The target was the farnesol dehydrogenase-like protein from Neoptera.

Target sequence: MVLSMDRWAGKVAIVTGASSGIGEAIAERLVERGMKVVGVARRKERLDELAKRTSDKKGKFYPMQGDVSKEEDILRVFKWTRENLGPVDVLVNNAGIGCQSGGTTSRDFQD

Starting nanobody (VHH), numbered sequentially along the chain: DVQLVESGGGLVQPGGSLRLSCAASESIPDIFLFAWYRQGPGEQRELVAVIIDEDFRIYADSVKGRFTISRDNAKNMVYLLMSNLRPEDTAVYYCNRNVGAPWGQGTQVTVSS

Predicted starting complex, target first:
Amino acid sequence: MVLSMDRWAGKVAIVTGASSGIGEAIAERLVERGMKVVGVARRKERLDELAKRTSDKKGKFYPMQGDVSKEEDILRVFKWTRENLGPVDVLVNNAGIGCQSGGTTSRDFQD
Amino acid sequence: DVQLVESGGGLVQPGGSLRLSCAASESIPDIFLFAWYRQGPGEQRELVAVIIDEDFRIYADSVKGRFTISRDNAKNMVYLLMSNLRPEDTAVYYCNRNVGAPWGQGTQVTVSS
């Protein structure tokens, strides 16, 4: 059986809420499959642990501390990602970027 | 651009089951990730389930063991099978292929006795 995940190797993802729960699981799995993954969370400790845990995997995890409720943090993460890794192929919005009450934020970041 | 349309919601009693459908406007085999989200009354939208490629599935702790995400590339469909439903599962459910893309109308699930 040939796994189809090789077509995603090298692609870029941003995962918000990546320090725990479903976001952490997603981020870890994407790195294992060869993706470049930027993980965003308020507390960088868990992100750094994930980076160490995945350091021998096909992809790479890039921990970035940030508060997704703050526009300047989100802009910084997207700008850094585009400039250093290229276009974002996947956004996993686990931490609620652009919730309905502030809903223009994620729209502002889409191409 | 792929458009996604949710359907299959409704009223159901606690303990019941529903299958939600997400119809894609284009062929989906090249689409890496699909996700279901939900938003309850007065709550933030939350990620519920993710399917990556064909067989890698991840669930929120609140639904693990009760919900199953799947995809049918031949029919351009993504599904969320919900079982043993609880009142706290009441929400509008959304599917999305890129988190941050425009949200669809969603499909309402109401669980009440």

All structures and binding outcomes described here were computed, not measured.

## Mutant 1: G100->T

The substitution G100->T in the binder's CDR3 left predicted binding about the same, so the starting design remained the current lead. Glycine had only grazed target L91, S106 and Q110. Threonine gave the position a backbone hydrogen bond to target Q110, with no evident benefit.

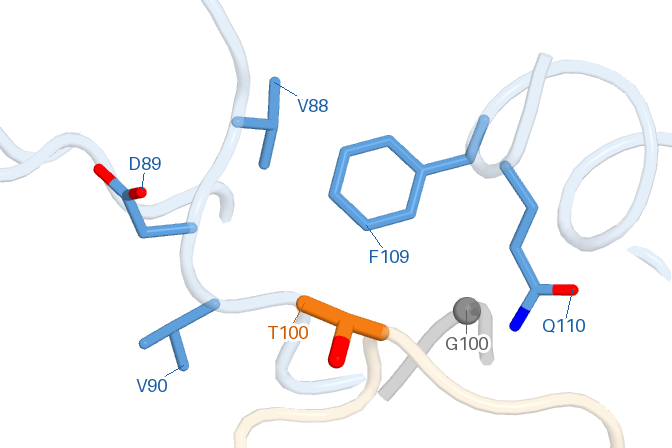
G100->T near target V90, F109 and Q110, with the old binder laid onto the new pose (old residue gray, new orange, target blue). Throughout, dashed lines are the polar contacts of just the one model drawn; the text goes by what most predictions agree on, which may be fewer bonds.

## Mutant 2: D30->Y, F32->Y, I58->D

Combining D30->Y and F32->Y in CDR1 with I58->D in CDR2 gave a mutant that scored below the current lead. The salt bridge from position 30 to target R7 disappeared. Binder F32 had rested against target W8, L30 and V90, but tyrosine kept only W8. Likewise, I58 had covered target I22, A25 and I26, while aspartate kept only I22. The binder shifted, bringing its I52 against target W8. Adding polar groups to hydrophobic patches was a plausible cost, though no substitution was tested alone.

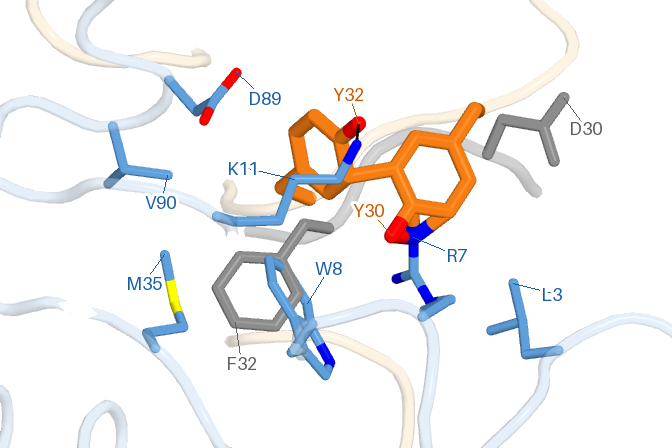
F32->Y and D30->Y with target R7, W8, M35 and V90.

## Mutant 3: D30->Y, F32->D, D53->V

With D30->Y and F32->D in CDR1 and D53->V in CDR2, the nanobody was expected to be a far weaker binder. It could not be placed reliably, so its new contacts were unknown. The substitutions removed the aspartates that had paired with target R7 and put a charge where a ring had met target W8, L30 and V90. Either change could have contributed.

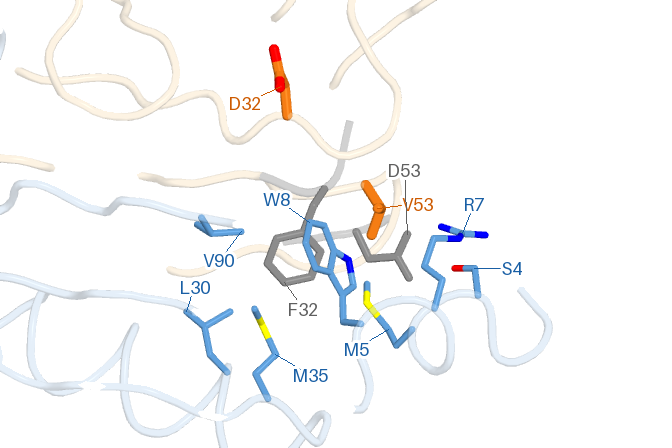
D53->V and F32->D with target R7, W8, L30 and V90.

## Mutant 4: F32->G, L33->I

The CDR1 pair F32->G and L33->I was disfavored by the calculation, and no dependable binding geometry emerged. Binder L33 had only skimmed target V90 and V92, so losing the well-packed F32 ring seemed the likelier cause, although the effects were not separated.

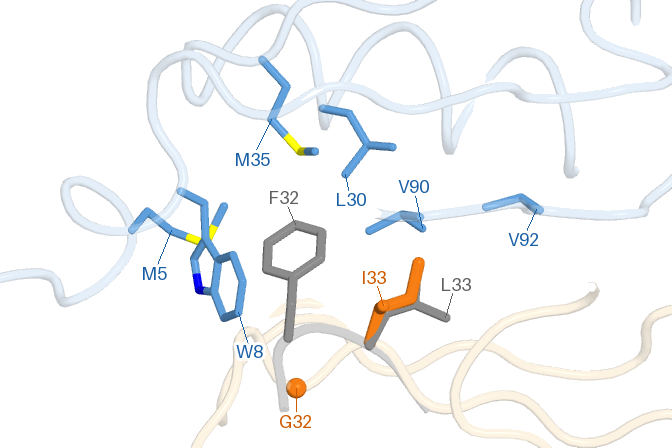
F32->G and L33->I laid onto the earlier design's pose, near target W8, L30, V90 and V92.

## Mutant 5: N98->D, V99->I

A mutant carrying N98->D and V99->I in CDR3 was predicted to bind more tightly and became the current lead. Both original residues had made only marginal contact. Binder D98 now lay against target V90 and formed a backbone-to-backbone hydrogen bond with L91 in the same target strand, while I99 made a backbone hydrogen bond to target S106. These contacts suggested a better-seated loop rather than a need for negative charge.

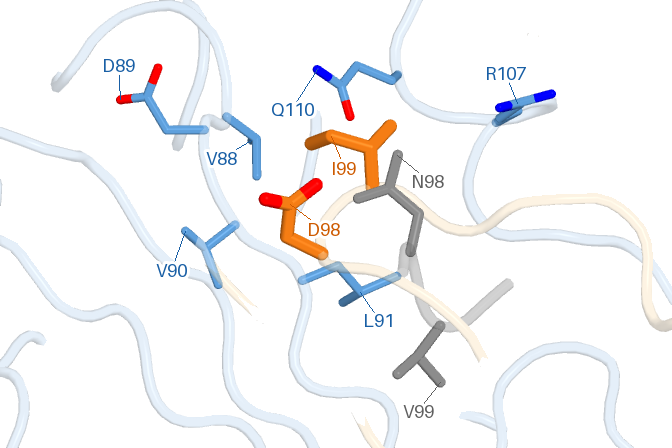
V99->I and N98->D near target D89, V90 and L91, with the old binder laid onto the new pose.

## Mutant 6: F56->L

On its own, F56->L in CDR2 scored above the current lead and was carried forward. Phenylalanine had leaned on R29 in a target helix. Leucine kept that contact and also reached target W8, perhaps because a smaller, branched side chain fitted there more easily than a flat ring.

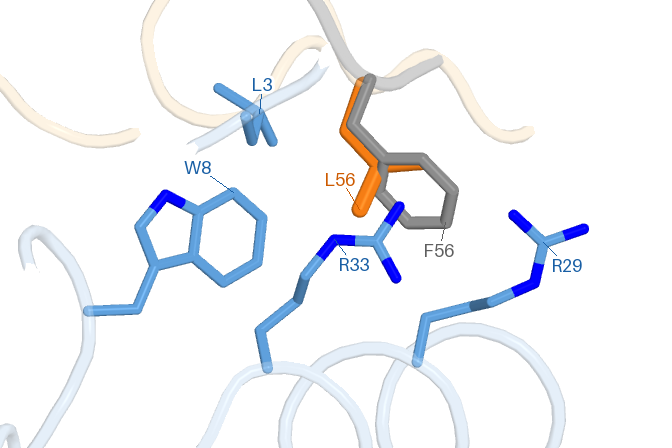
F56->L with target W8, R29 and R33.

## Mutant 7: F32->L, L56->D, I99->V

Together, F32->L in CDR1, L56->D in CDR2 and I99->V in CDR3 scored about level with the current lead, which was retained. Binder L32 held target W8 but lost M35 and V90. V99 gave up the packing against target D89 and the backbone hydrogen bond to S106.

In exchange, binder D56 left target W8 and formed salt bridges with R29 and R33. Binder I52 and D53 also engaged R33, and W103 met target G102. Gains at the arginines may have offset the losses elsewhere.

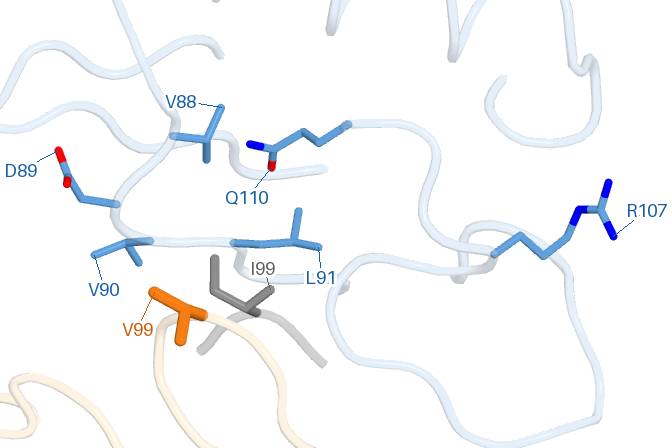
I99->V with target D89, V90, L91 and Q110.

## Mutant 8: G100->L

The calculation was indifferent to G100->L in CDR3, and it was not kept. In the current lead, glycine made a backbone hydrogen bond to target R107. Leucine instead settled against target L91 and N93, while binder I99 lost its bond to target S106. Added packing appeared to be traded evenly for hydrogen bonding.

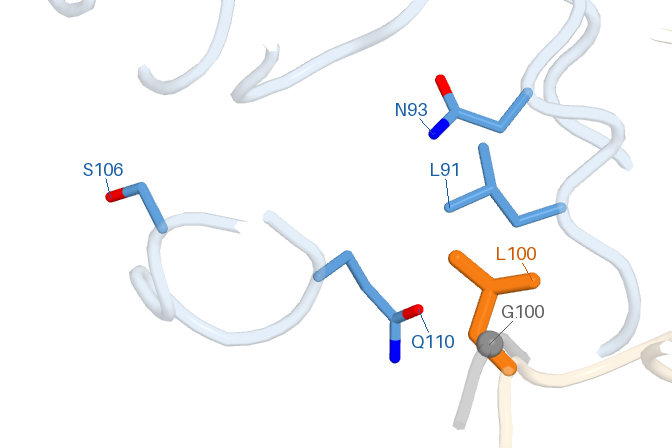
G100->L with target L91, N93, S106 and Q110.

## Mutant 9: P29->E, L56->D, I58->V

P29->E in CDR1, with L56->D and I58->V in CDR2, was favored by the calculation, and all three entered the current lead. Binder position 29 had no lasting target contact before or after. D56 exchanged leucine's packing for salt bridges with target R29 and R33, and binder I52 came against R33. V58 stayed on the helix's hydrophobic face, touching target I22, I26 and R29 where isoleucine had touched A25, I26 and R29. Charge complementarity may have helped, but no single substitution could take the credit.

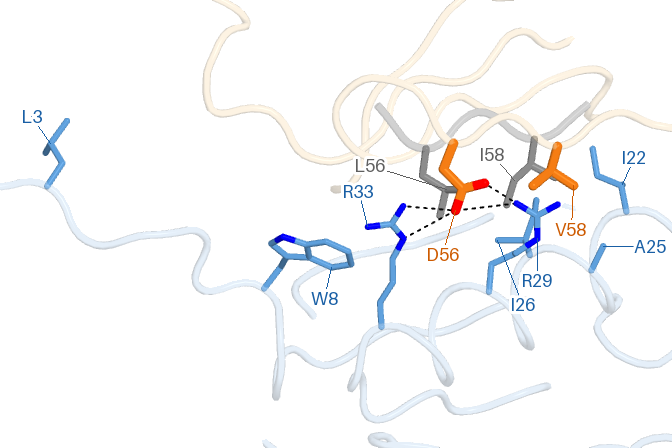
I58->V and L56->D with target I22, I26, R29 and R33.

## Mutant 10: I52->D, D98->G, I99->M

After I52->D in CDR2 and D98->G and I99->M in CDR3, the nanobody was expected to be a stronger binder and became the current lead. Binder I52 had lain against target L30 and R33. Aspartate formed a salt bridge with R33, while binder D56 lost its own bridge to that arginine.

In CDR3, the backbone pairing at position 98 moved from target L91 to N93. Where I99 had contacted target D89, the longer methionine packed against L91 and Q110, with backbone hydrogen bonds to N93 and S106. Glycine's flexibility may have allowed this rearrangement. Binder Y37 also gained a hydrogen bond to the target N93 backbone, and D53 one to target W8, although binder E54 drew near the similarly charged target D6.

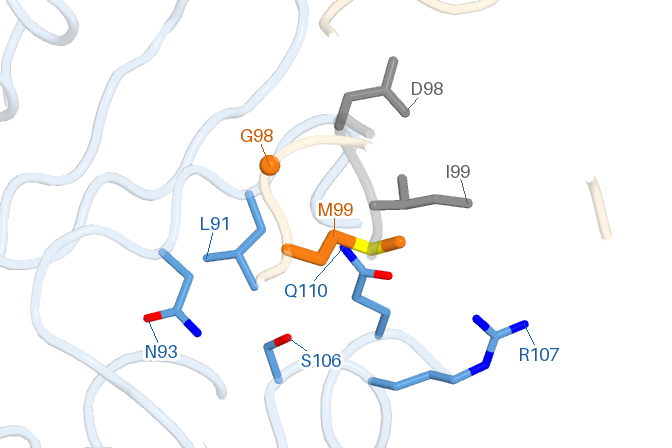
I99->M and D98->G near target L91, N93, S106 and Q110, with the old binder laid onto the new pose.

## Mutant 11: F32->H, R97->K

Pairing F32->H in CDR1 with R97->K in CDR3 gave a mutant that scored far below the current lead. Its placement was too uncertain to assign contacts. Binder R97 had merely brushed target L91, whereas F32 had nestled among target W8, L30, M35 and V90. A polar histidine in that hydrophobic cluster was the more plausible problem, though it was not isolated.

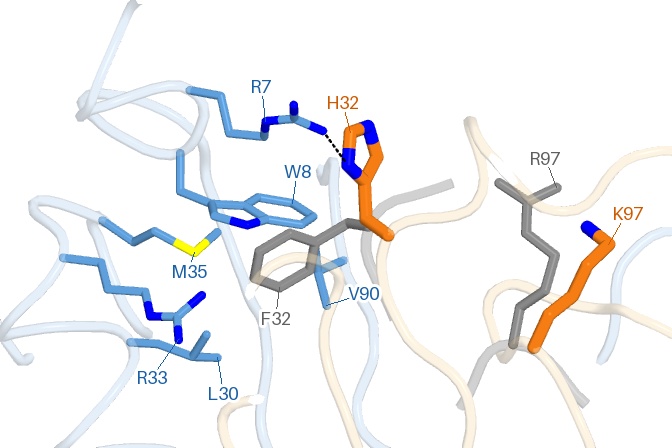
F32->H and R97->K with target W8, L30, M35 and V90.

## Mutant 12: F32->Y, Y59->M, G100->P

The combination of F32->Y in CDR1, Y59->M in CDR2 and G100->P in CDR3 was strongly disfavored by the calculation. Binder Y32 retained only W8 of the target's hydrophobic cluster, and position 59 stayed at the fringe of target I22. Proline met target L91 and F109, where glycine had grazed N93.

The binder shifted, its G98 and M99 lost their hydrogen bonds to target N93, and M99 left L91. New contacts from binder L33, D53 and G98 to target V90, R7 and L91, respectively, did not compensate. Tyrosine's hydroxyl or proline's rigid backbone could have disturbed the fit.

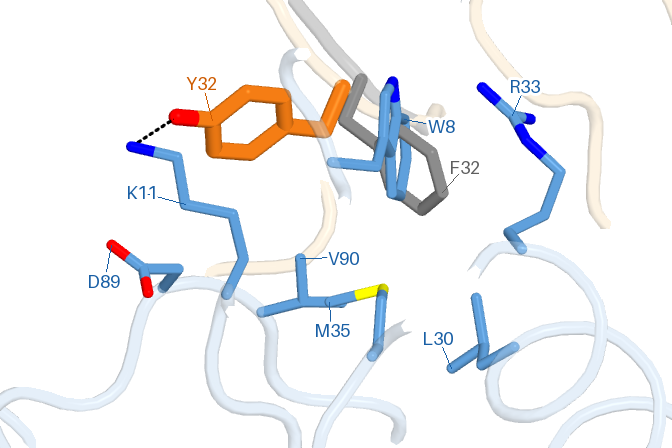
F32->Y with target W8, L30, M35 and V90.

## Mutant 13: D52->N

With only D52->N in CDR2, the nanobody was predicted to bind far more weakly. Asparagine, similar in shape to aspartate but uncharged, reduced the salt bridge with target R33 to a glancing contact. Binder M99 also lost its hydrogen bond to target S106, while D53 gained a bridge to target R7. Position 52 apparently needed to engage R33, and asparagine supplied neither aspartate's charge nor the earlier isoleucine's packing.

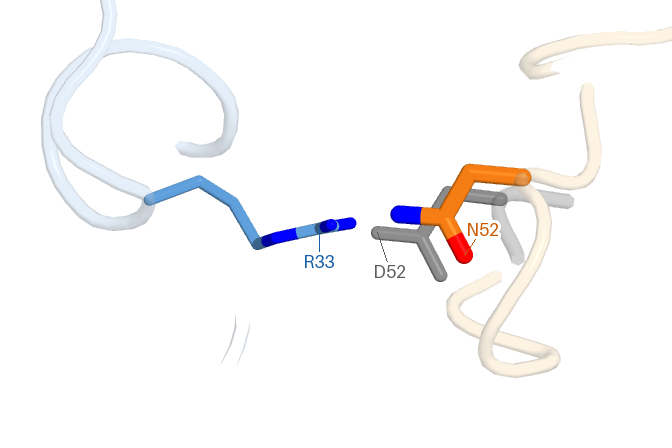
D52->N with target R33.

## Mutant 14: D56->V

The CDR2 substitution D56->V scored below the current lead. Valine still lay against target R29 but could not form the salt bridge, and binder D52 and E54 paired with that arginine instead. Farther away, binder G98 and M99 lost their backbone hydrogen bonds to the target, suggesting that the cost extended into CDR3.

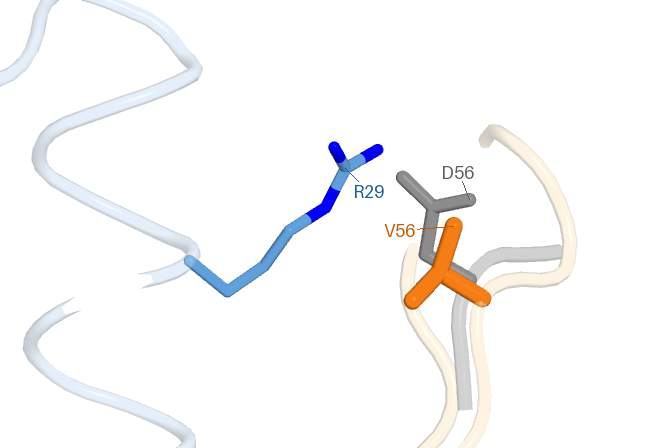
D56->V with target R29.

## Mutant 15: D30->S, G100->R

D30->S in CDR1 plus G100->R in CDR3 was expected to give a much weaker binder. Serine lost the salt bridge to target R7 and only skirted R7 and W8. Arginine found no stable partner, where glycine had lightly touched target N93. The binder moved, losing the CDR3 hydrogen bonds to N93 and the packing of M99 against target L91. Either the missing acid or the bulky new cation could have been responsible.

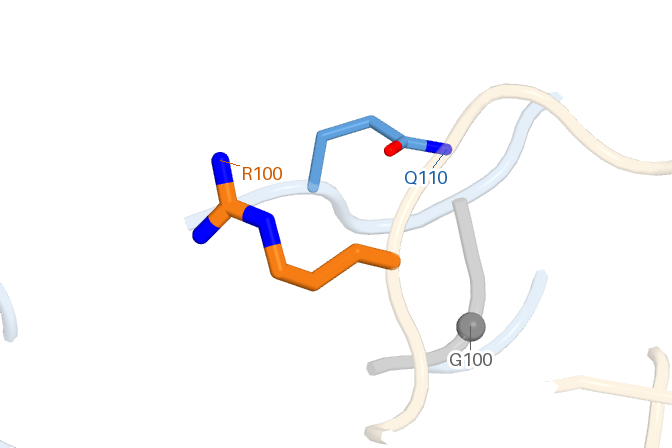
G100->R near target Q110, with the old binder laid onto the new pose.

## Mutant 16: D56->N

D56->N in CDR2 made little difference to predicted binding, and aspartate was retained. Asparagine gave up the packing and salt bridge with target R29, making only faint contact with R29 and R33. The charge at binder position 56 therefore seemed dispensable, and valine's penalty more likely reflected its shape or the accompanying CDR3 changes.

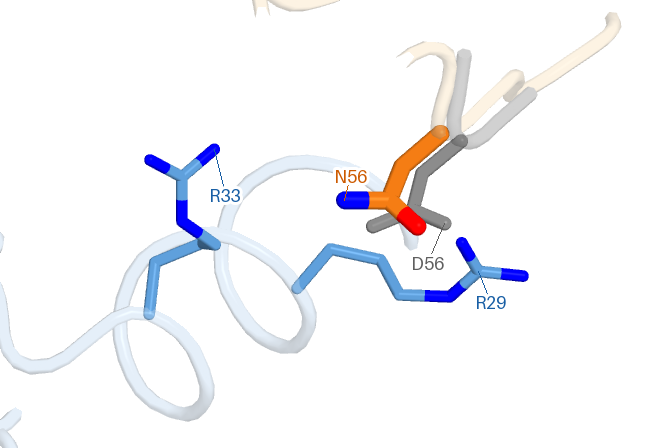
D56->N with target R29 and R33.

## Mutant 17: Y59->K

The CDR2 mutant Y59->K scored on a par with the current lead and was not adopted. Tyrosine and lysine both only grazed target I22, consistent with a peripheral position.

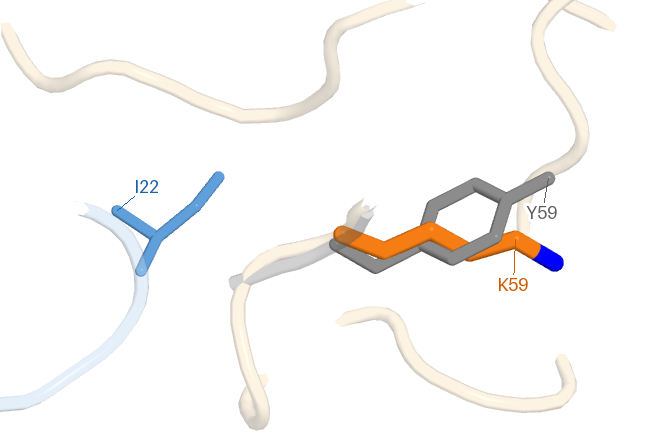
Y59->K with target I22.

## The overall best design

Mutant 10 was the best design and was predicted to bind far more tightly than the starting nanobody. Relative to the start, it carried P29->E, I52->D, F56->D, I58->V, N98->G and V99->M.

Final sequence: DVQLVESGGGLVQPGGSLRLSCAASESIEDIFLFAWYRQGPGEQRELVAVIDDEDDRVYADSVKGRFTISRDNAKNMVYLLMSNLRPEDTAVYYCNRGMGAPWGQGTQVTVSS

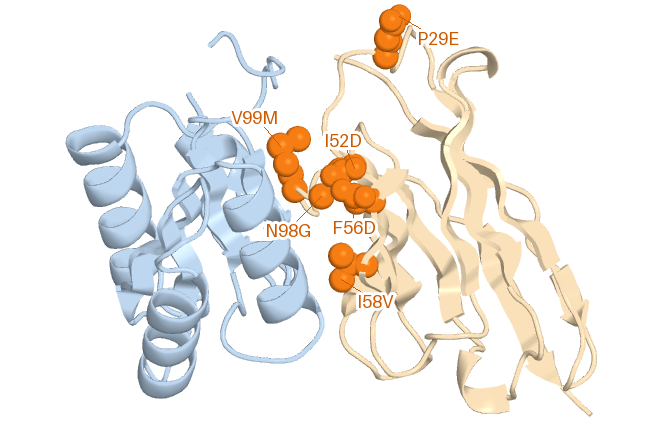
The final complex, with the target pale blue, the binder pale orange and side chains that differ from the start as orange spheres.

## What the predictions favored

The predictions favored hydrophobic anchors flanked by acids. Binder F32 sat among target W8, L30, M35 and V90, while nonpolar L47, V50 and V58 covered the target helix around I22 and I26. The clearest charge preference was for binder D52 opposite target R33, which D53 and E54 also engaged. Binder D30 paired with target R7, although its contribution was never isolated.

In CDR3, the favored arrangement had a flexible G98 and a long, nonpolar M99, both making backbone hydrogen bonds to target N93, with M99 against target L91 and Q110. Framework Y37 also bonded to N93. Binder position 56 accepted aspartate or asparagine, 59 tolerated lysine, and 100 tolerated threonine or leucine in earlier leads.

The calculations argued directly against D52->N and D56->V. Combined substitutions also cautioned against glycine or polar residues at binder position 32, including tyrosine, and against losing D30, putting aspartate at 58, or placing proline or arginine at 100.